# Changing a minibinder against mannose-1-phosphate guanylyltransferase

Target, mannose-1-phosphate guanylyltransferase: MKPETTKRPWGSFTRFTNNEPSTVKILHIDKGEEFSLQYHTHRQEFWKILKGNPTVIVGDKTEYPKEGDEFTIIPHTNHRISAPNDDVSVLEISTGQFDEDDIVRIEDKYNR

Starting binder: GLDDEELKALAKAIVKFFKGEGSEEDFLKAMSKMSLNDFLDALVEAKRESEDVSVETLQKLFDFLSKIEPKANERDKLYIKSAAAVLWLLINQ

Structure prediction before any mutation:
Amino acid sequence: MKPETTKRPWGSFTRFTNNEPSTVKILHIDKGEEFSLQYHTHRQEFWKILKGNPTVIVGDKTEYPKEGDEFTIIPHTNHRISAPNDDVSVLEISTGQFDEDDIVRIEDKYNR
Amino acid sequence: GLDDEELKALAKAIVKFFKGEGSEEDFLKAMSKMSLNDFLDALVEAKRESEDVSVETLQKLFDFLSKIEPKANERDKLYIKSAAAVLWLLINQ
């Protein structure tokens, strides 16, 4: 396997597969940073918290998970992960058609 | 998921395999009996007890999973790729 790392304003992600048939990534969110509040139209995402104590929004719920906690995010569901306390690492498994441009940002501190 | 005692036992078995105390066949048999989530939990538990699991041991497991992944069916490929991603994180911390 030849992982590829992509930088983002909030940190980075490392992609291990792309539509094979799933897309597997490790997300790295830097302390003090966060995702946009966002949803996807064509994919489901599974998140497993590997490191840190993030704040996670899924739908209307705000959660304060610990390492090992899991989330399933179906299409059209607003979600955000924030790293207020420490660096955060997440295993993300996406099923369905994966496209990095399949994103609708509702709130974005980076004005993208 | 596994309780804490079961999780620690599984993590210990994984470590024993990569210290040369098991075979590829025994490892695959054990993996077929656990969920992806249970295996990932075992890896996280091994990280929490980092003094018992070296980076070298994690690298051997990563290399082993990379070796078997091309031959696996689609379900097992997802299992293997997800476990490899977690191992990569643990190795590169």

All structures and binding outcomes here are computed predictions, not measurements.

## N37Q/L40D

The binder's Asn37 hydrogen-bonds to target Glu70, and its Leu40 rests against target Lys48. What happens with glutamine and aspartate in their places?

The mutant is predicted to bind more weakly than the starting design. It cannot be placed reliably on the target, perhaps because aspartate lacks leucine's nonpolar surface.

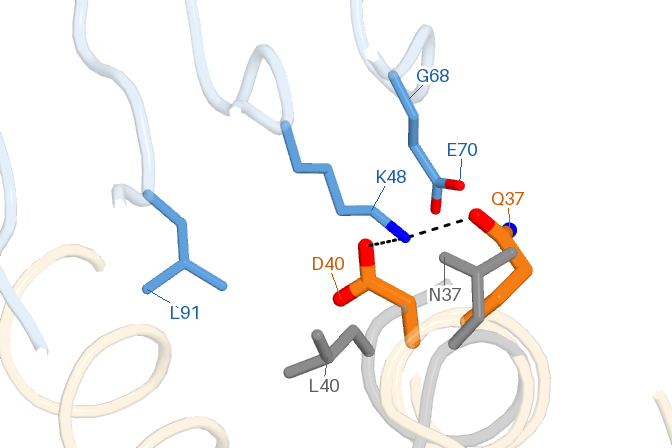
N37Q/L40D, with old side chains gray, new ones orange, and target Lys48, Gly68, Glu70 and Leu91 blue. These views use one predicted model apiece and draw its polar contacts as dashes; the text goes by what most predictions agree on, which may be fewer bonds.

## N37Y/I80W/A84W

Binder Asn37 bonds to target Glu70, while Ile80 grazes target Met1 and Ala84 packs against it. How do three aromatic replacements fare?

The predicted effect is negative, so the starting design remains the running best. No dependable binding arrangement emerges; added bulk may be responsible, though no single ring can be blamed.

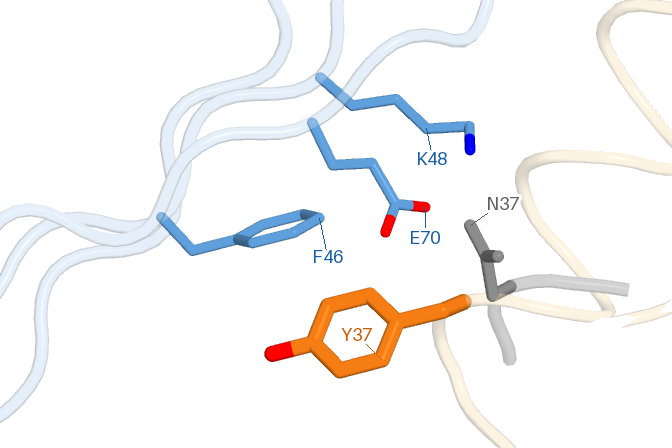
N37Y beside target Phe46, Lys48 and Glu70.

## F62Y/E69Y

In binder helix 4, Phe62 has no consistent target contact and Glu69 lies against target Met1. What if both become tyrosine?

This mutant is predicted to bind far more tightly and becomes the running best. Tyr62 hydrogen-bonds to the target's Met1 backbone and packs against its Phe16, while Tyr69 keeps the Met1 contact and hydrogen-bonds to target Glu20. Binder Leu40 and Val44 gain packing, although some contacts disappear, including binder Lys81's salt bridge to Glu20. Tyrosine probably suits this mixed surface by offering both a ring and a hydroxyl.

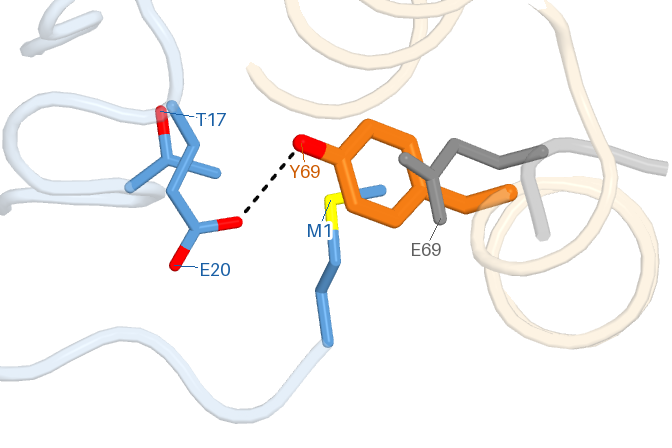
E69Y beside target Met1, Thr17 and Glu20.

## L40F/K81Q

Binder Leu40 now touches target Phe46 and Lys48. Binder Lys81 hydrogen-bonds to target Thr17, Glu20 and Ser22 and leans on Val24. Can phenylalanine and glutamine take over?

The result is a much poorer predicted binder, with no trustworthy placement. The ring may crowd its site, or glutamine may fall short of lysine's partners.

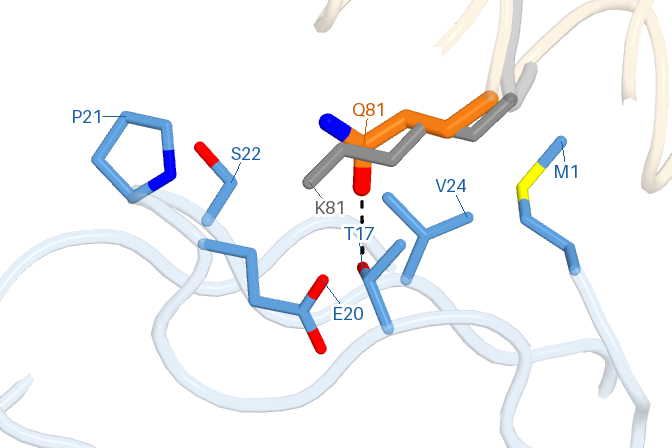
K81Q among target Thr17, Glu20, Ser22 and Val24.

## A9E/W88Y

Binder Ala9 makes no lasting target contact, whereas Trp88 covers target Thr14, Phe16 and Ile26. What do glutamate and tyrosine do here?

Predicted binding weakens. Tyr88 keeps target Thr14 and Phe16 but trades Ile26 for Pro3. Its smaller ring may cover this patch less well, though Glu9 could also contribute.

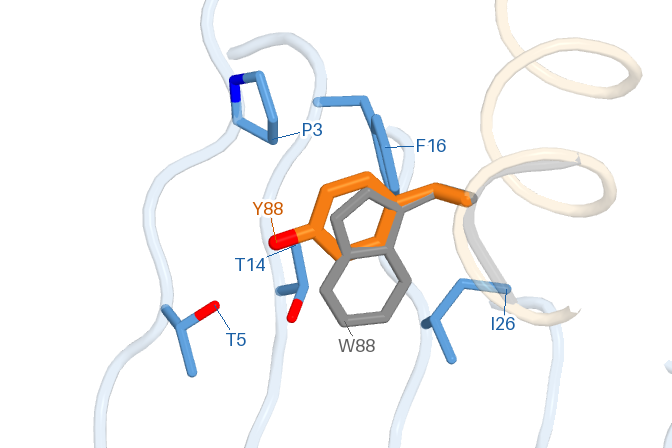
W88Y with target Pro3, Thr14, Phe16 and Ile26.

## N37D/L40R/R48P

Along binder helix 3, Asn37 brushes target Glu70, Leu40 meets target Phe46 and Lys48, and Arg48 forms a salt bridge with target Glu67. What follows from aspartate, arginine and proline, respectively?

The predicted effect is strongly negative, and the binder's position becomes uncertain. Proline may disrupt the helix, while Asp37 and Arg40 would each approach a like charge.

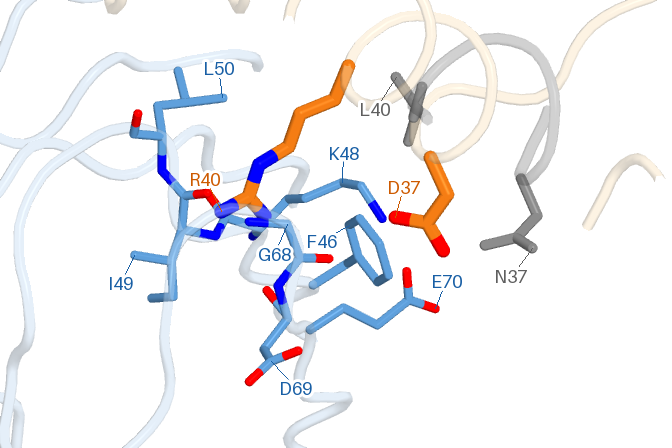
L40R and N37D overlaid on the earlier design's pose, near target Phe46, Lys48 and Glu70.

## R48I/S66E/K81L

All three binder residues make hydrogen bonds: Arg48 to target Glu67, Ser66 to target Met1, and Lys81 to target Thr17, Glu20 and Ser22. How do isoleucine, glutamate and leucine compare?

They give a better predicted binder, the new running best. Leu81 packs against target Met1, Thr17 and Val24, and Glu66 against Met1. Ile48 only skims target Glu67, but binder Lys47 takes over the salt bridge. This handover and the added packing may offset the lost hydrogen bonds.

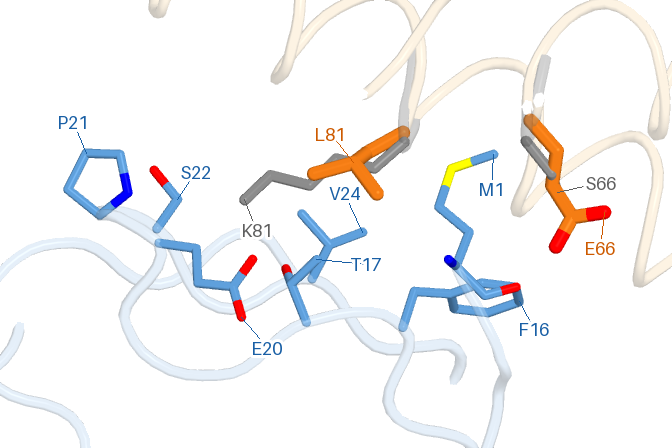
K81L and S66E with target Met1, Thr17 and Val24.

## I48R/A84E

Binder Ile48 hardly reaches target Glu67, and Ala84 sits against target Met1. What if arginine returns and the alanine becomes glutamate?

The mutant is predicted to bind more weakly. Arg48 does not recover its salt bridge, and Glu84 leaves Met1 for a glancing contact with target Phe16. The lost packing may matter in this setting.

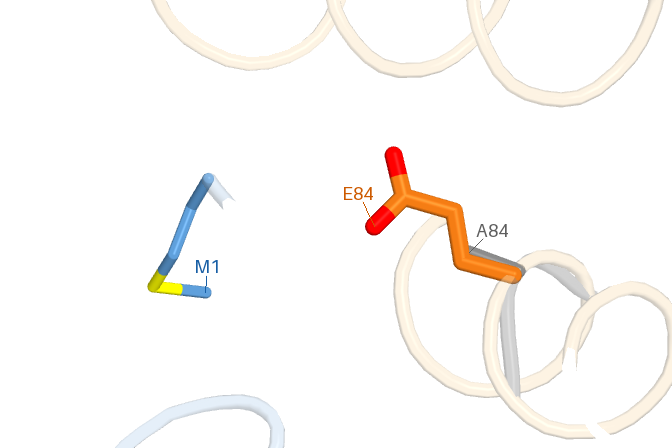
A84E beside target Met1.

## L40V/K47Q/A85M

Binder Leu40 touches target Phe46, Lys47 bonds to target Glu67 and the Leu50 backbone, and Ala85 nestles against target Phe16 and Ile26. What comes of valine, glutamine and methionine?

Predicted binding is far weaker, and no convincing complex forms. Methionine may overfill alanine's space, and neutral glutamine cannot keep the salt bridge.

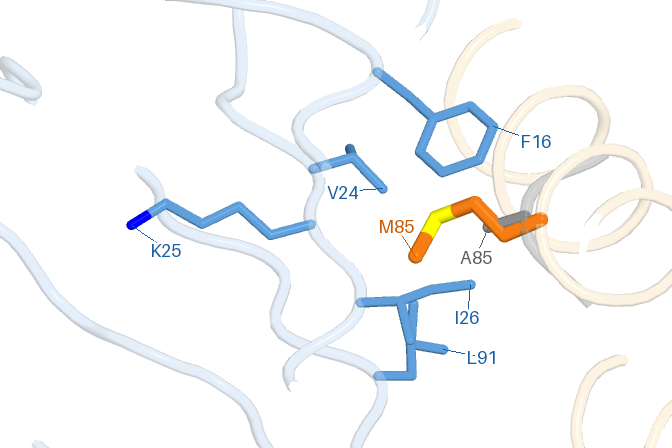
A85M facing target Phe16, Val24, Ile26 and Leu91.

## L81E/S82P

In binder helix 5, Leu81 contacts target Met1, Thr17 and Val24, while Ser82 grazes target Leu91 and Ile93. How does a glutamate and proline pair behave?

It makes a much poorer predicted binder. Glu81 hydrogen-bonds to target Thr17 and Ser22, and Pro82 meets target Val24, Leu91 and Ile93, but the binder shifts and helix 3 loses packing against target Phe46 and Gly68. Proline may distort helix 5 enough to outweigh the new contacts.

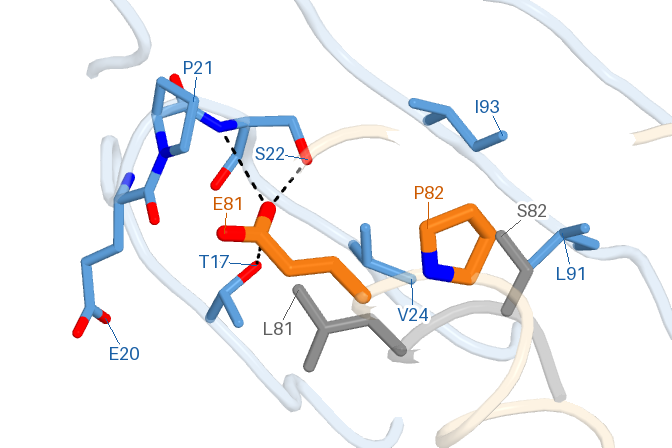
L81E/S82P with target Thr17, Ser22, Val24, Leu91 and Ile93.

## K47H/A85R

Binder Lys47 pairs with target Glu67, and Ala85 faces target Phe16 and Ile26. What happens with histidine and arginine?

The predicted effect is sharply negative, leaving no reliable pose. Arginine would probably force a long, charged chain into a tight hydrophobic site, while mostly neutral histidine is unlikely to preserve the salt bridge.

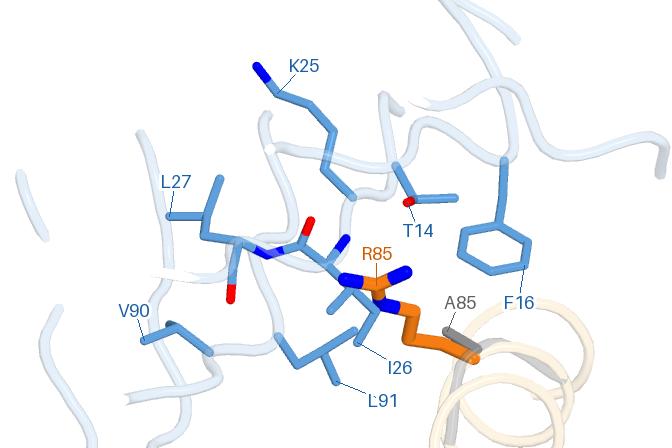
A85R overlaid on the earlier design's pose, near target Phe16, Ile26 and Leu91.

## Y69L/E74R

Binder Tyr69 lies against target Met1, and Glu74 against target Pro21. Do leucine and arginine make a difference?

This mutant is predicted to bind much more weakly. Arg74 retains the Pro21 contact, but Leu69 scarcely reaches Met1, and binder Leu40 loses target Phe46. Removing the ring may loosen the fit, although the charge reversal could also count.

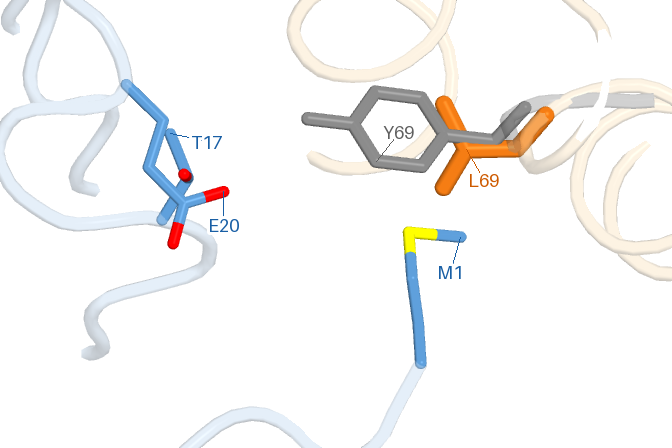
Y69L beside target Met1, Thr17 and Glu20.

## E21V/I48R/L81K/A84E

Binder Glu21, in a loop, has no regular target partner, and Ile48 skims target Glu67. Binder Leu81 and Ala84 both touch target Met1, with Leu81 also meeting Thr17 and Val24. What if I48R/A84E is repeated alongside E21V/L81K?

The combination is predicted to bind more tightly and becomes the running best. Arg48 regains its salt bridge and backbone hydrogen bond with target Glu67, as binder Lys47 loses its bridge. Lys81 packs against target Thr17, Glu84 brushes target Phe16, and Val21 makes no steady contact. The restored arginine bonds may help, but several Met1 contacts vanish, so contacts do not fully explain the gain.

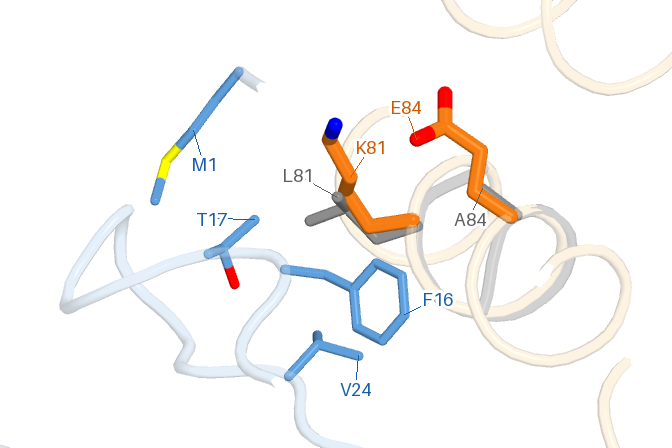
L81K and A84E with target Met1, Phe16, Thr17 and Val24.

## V44I/L78V/A85F

Binder Val44 rests on target Lys48 and Gly68, Leu78 on target Ile93, and Ala85 on target Phe16 and Ile26. What does resizing these nonpolar side chains do?

Predicted binding falls steeply, with no credible placement. Crowding by Phe85 is a plausible cause, though the other changes may share the blame.

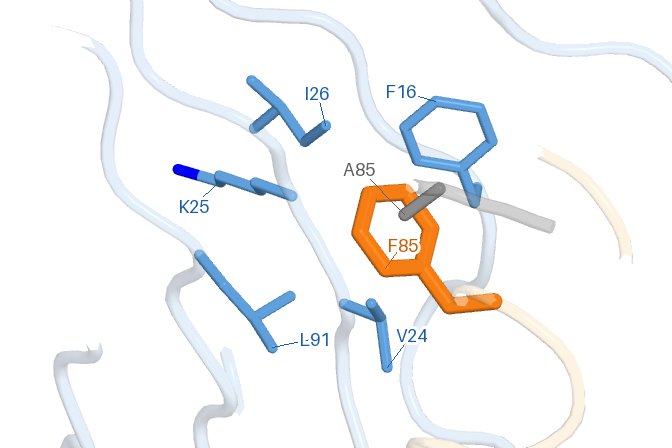
A85F facing target Phe16, Val24, Ile26 and Leu91.

## K81Y/L89Y

Binder Lys81 touches target Thr17, and binder Leu89 touches target Leu50 and Ser89. How do tyrosines fare here?

The mutant is a far poorer predicted binder. Tyr81 adds packing against target Met1 and Val24, but Tyr89 exchanges target Leu50 for Lys51, and binder Arg48 loses its hydrogen bond to the target backbone. Those losses may outweigh the extra packing.

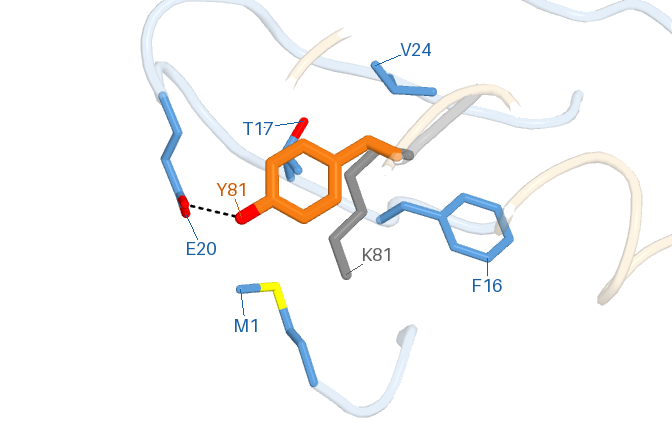
K81Y among target Met1, Thr17 and Val24.

## E66M/E74L/S82L/A85N

Binder Glu66 lightly touches target Met1, and Ser82 grazes target Leu91 and Ile93. Binder Glu74 meets target Pro21, and Ala85 target Phe16 and Ile26. What if the first three turn hydrophobic and the alanine becomes asparagine?

The predicted effect is heavily negative, and the complex is poorly defined. Burying asparagine's polar amide against nonpolar residues may be costly, but the four changes cannot be separated.

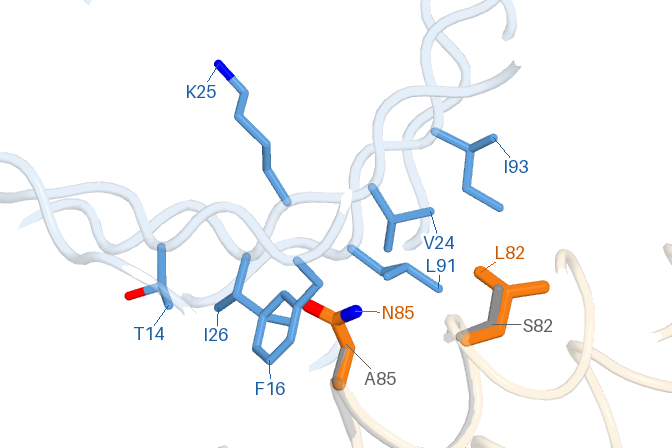
A85N and S82L overlaid on the earlier design's pose, near target Phe16, Ile26, Leu91 and Ile93.

## The resulting design

The overall best comes from the E21V/I48R/L81K/A84E mutant. With Arg48 and Lys81 restored, it differs from the start by E21V/F62Y/S66E/E69Y/A84E and is predicted to bind far more tightly, in a confidently modelled complex.

Final binder: GLDDEELKALAKAIVKFFKGVGSEEDFLKAMSKMSLNDFLDALVEAKRESEDVSVETLQKLYDFLEKIYPKANERDKLYIKSAEAVLWLLINQ

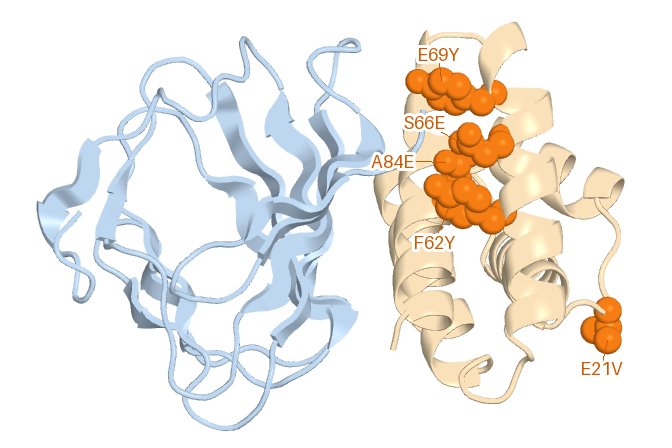
The final complex, with the target pale blue, the binder pale orange and side chains differing from the start as orange spheres.

## What this target wants

The predictions favor nonpolar packing from binder helix 5 onto the target's strands: Leu78 on target Ile93, small Ala85 on Phe16 and Ile26, broad Trp88 on Thr14, Phe16 and His28, and Leu89 on Leu50. In helix 3, they favor aliphatic Leu40 and Val44 around target Phe46 and Lys48, with complementary charges nearby: binder Asp41 for target Lys48, and a basic residue at binder position 47 or 48 for target Glu67.

Tyrosines at binder positions 62 and 69 together bring the largest predicted gain. Position 81 seems to depend on its surroundings, since lysine and leucine each appear in improved mutants.

The predictions argue against enlarging binder Ala85, replacing Leu40 or putting proline into the contacting helices. Each of these came with other changes, so the warnings rest on recurring patterns rather than isolated effects.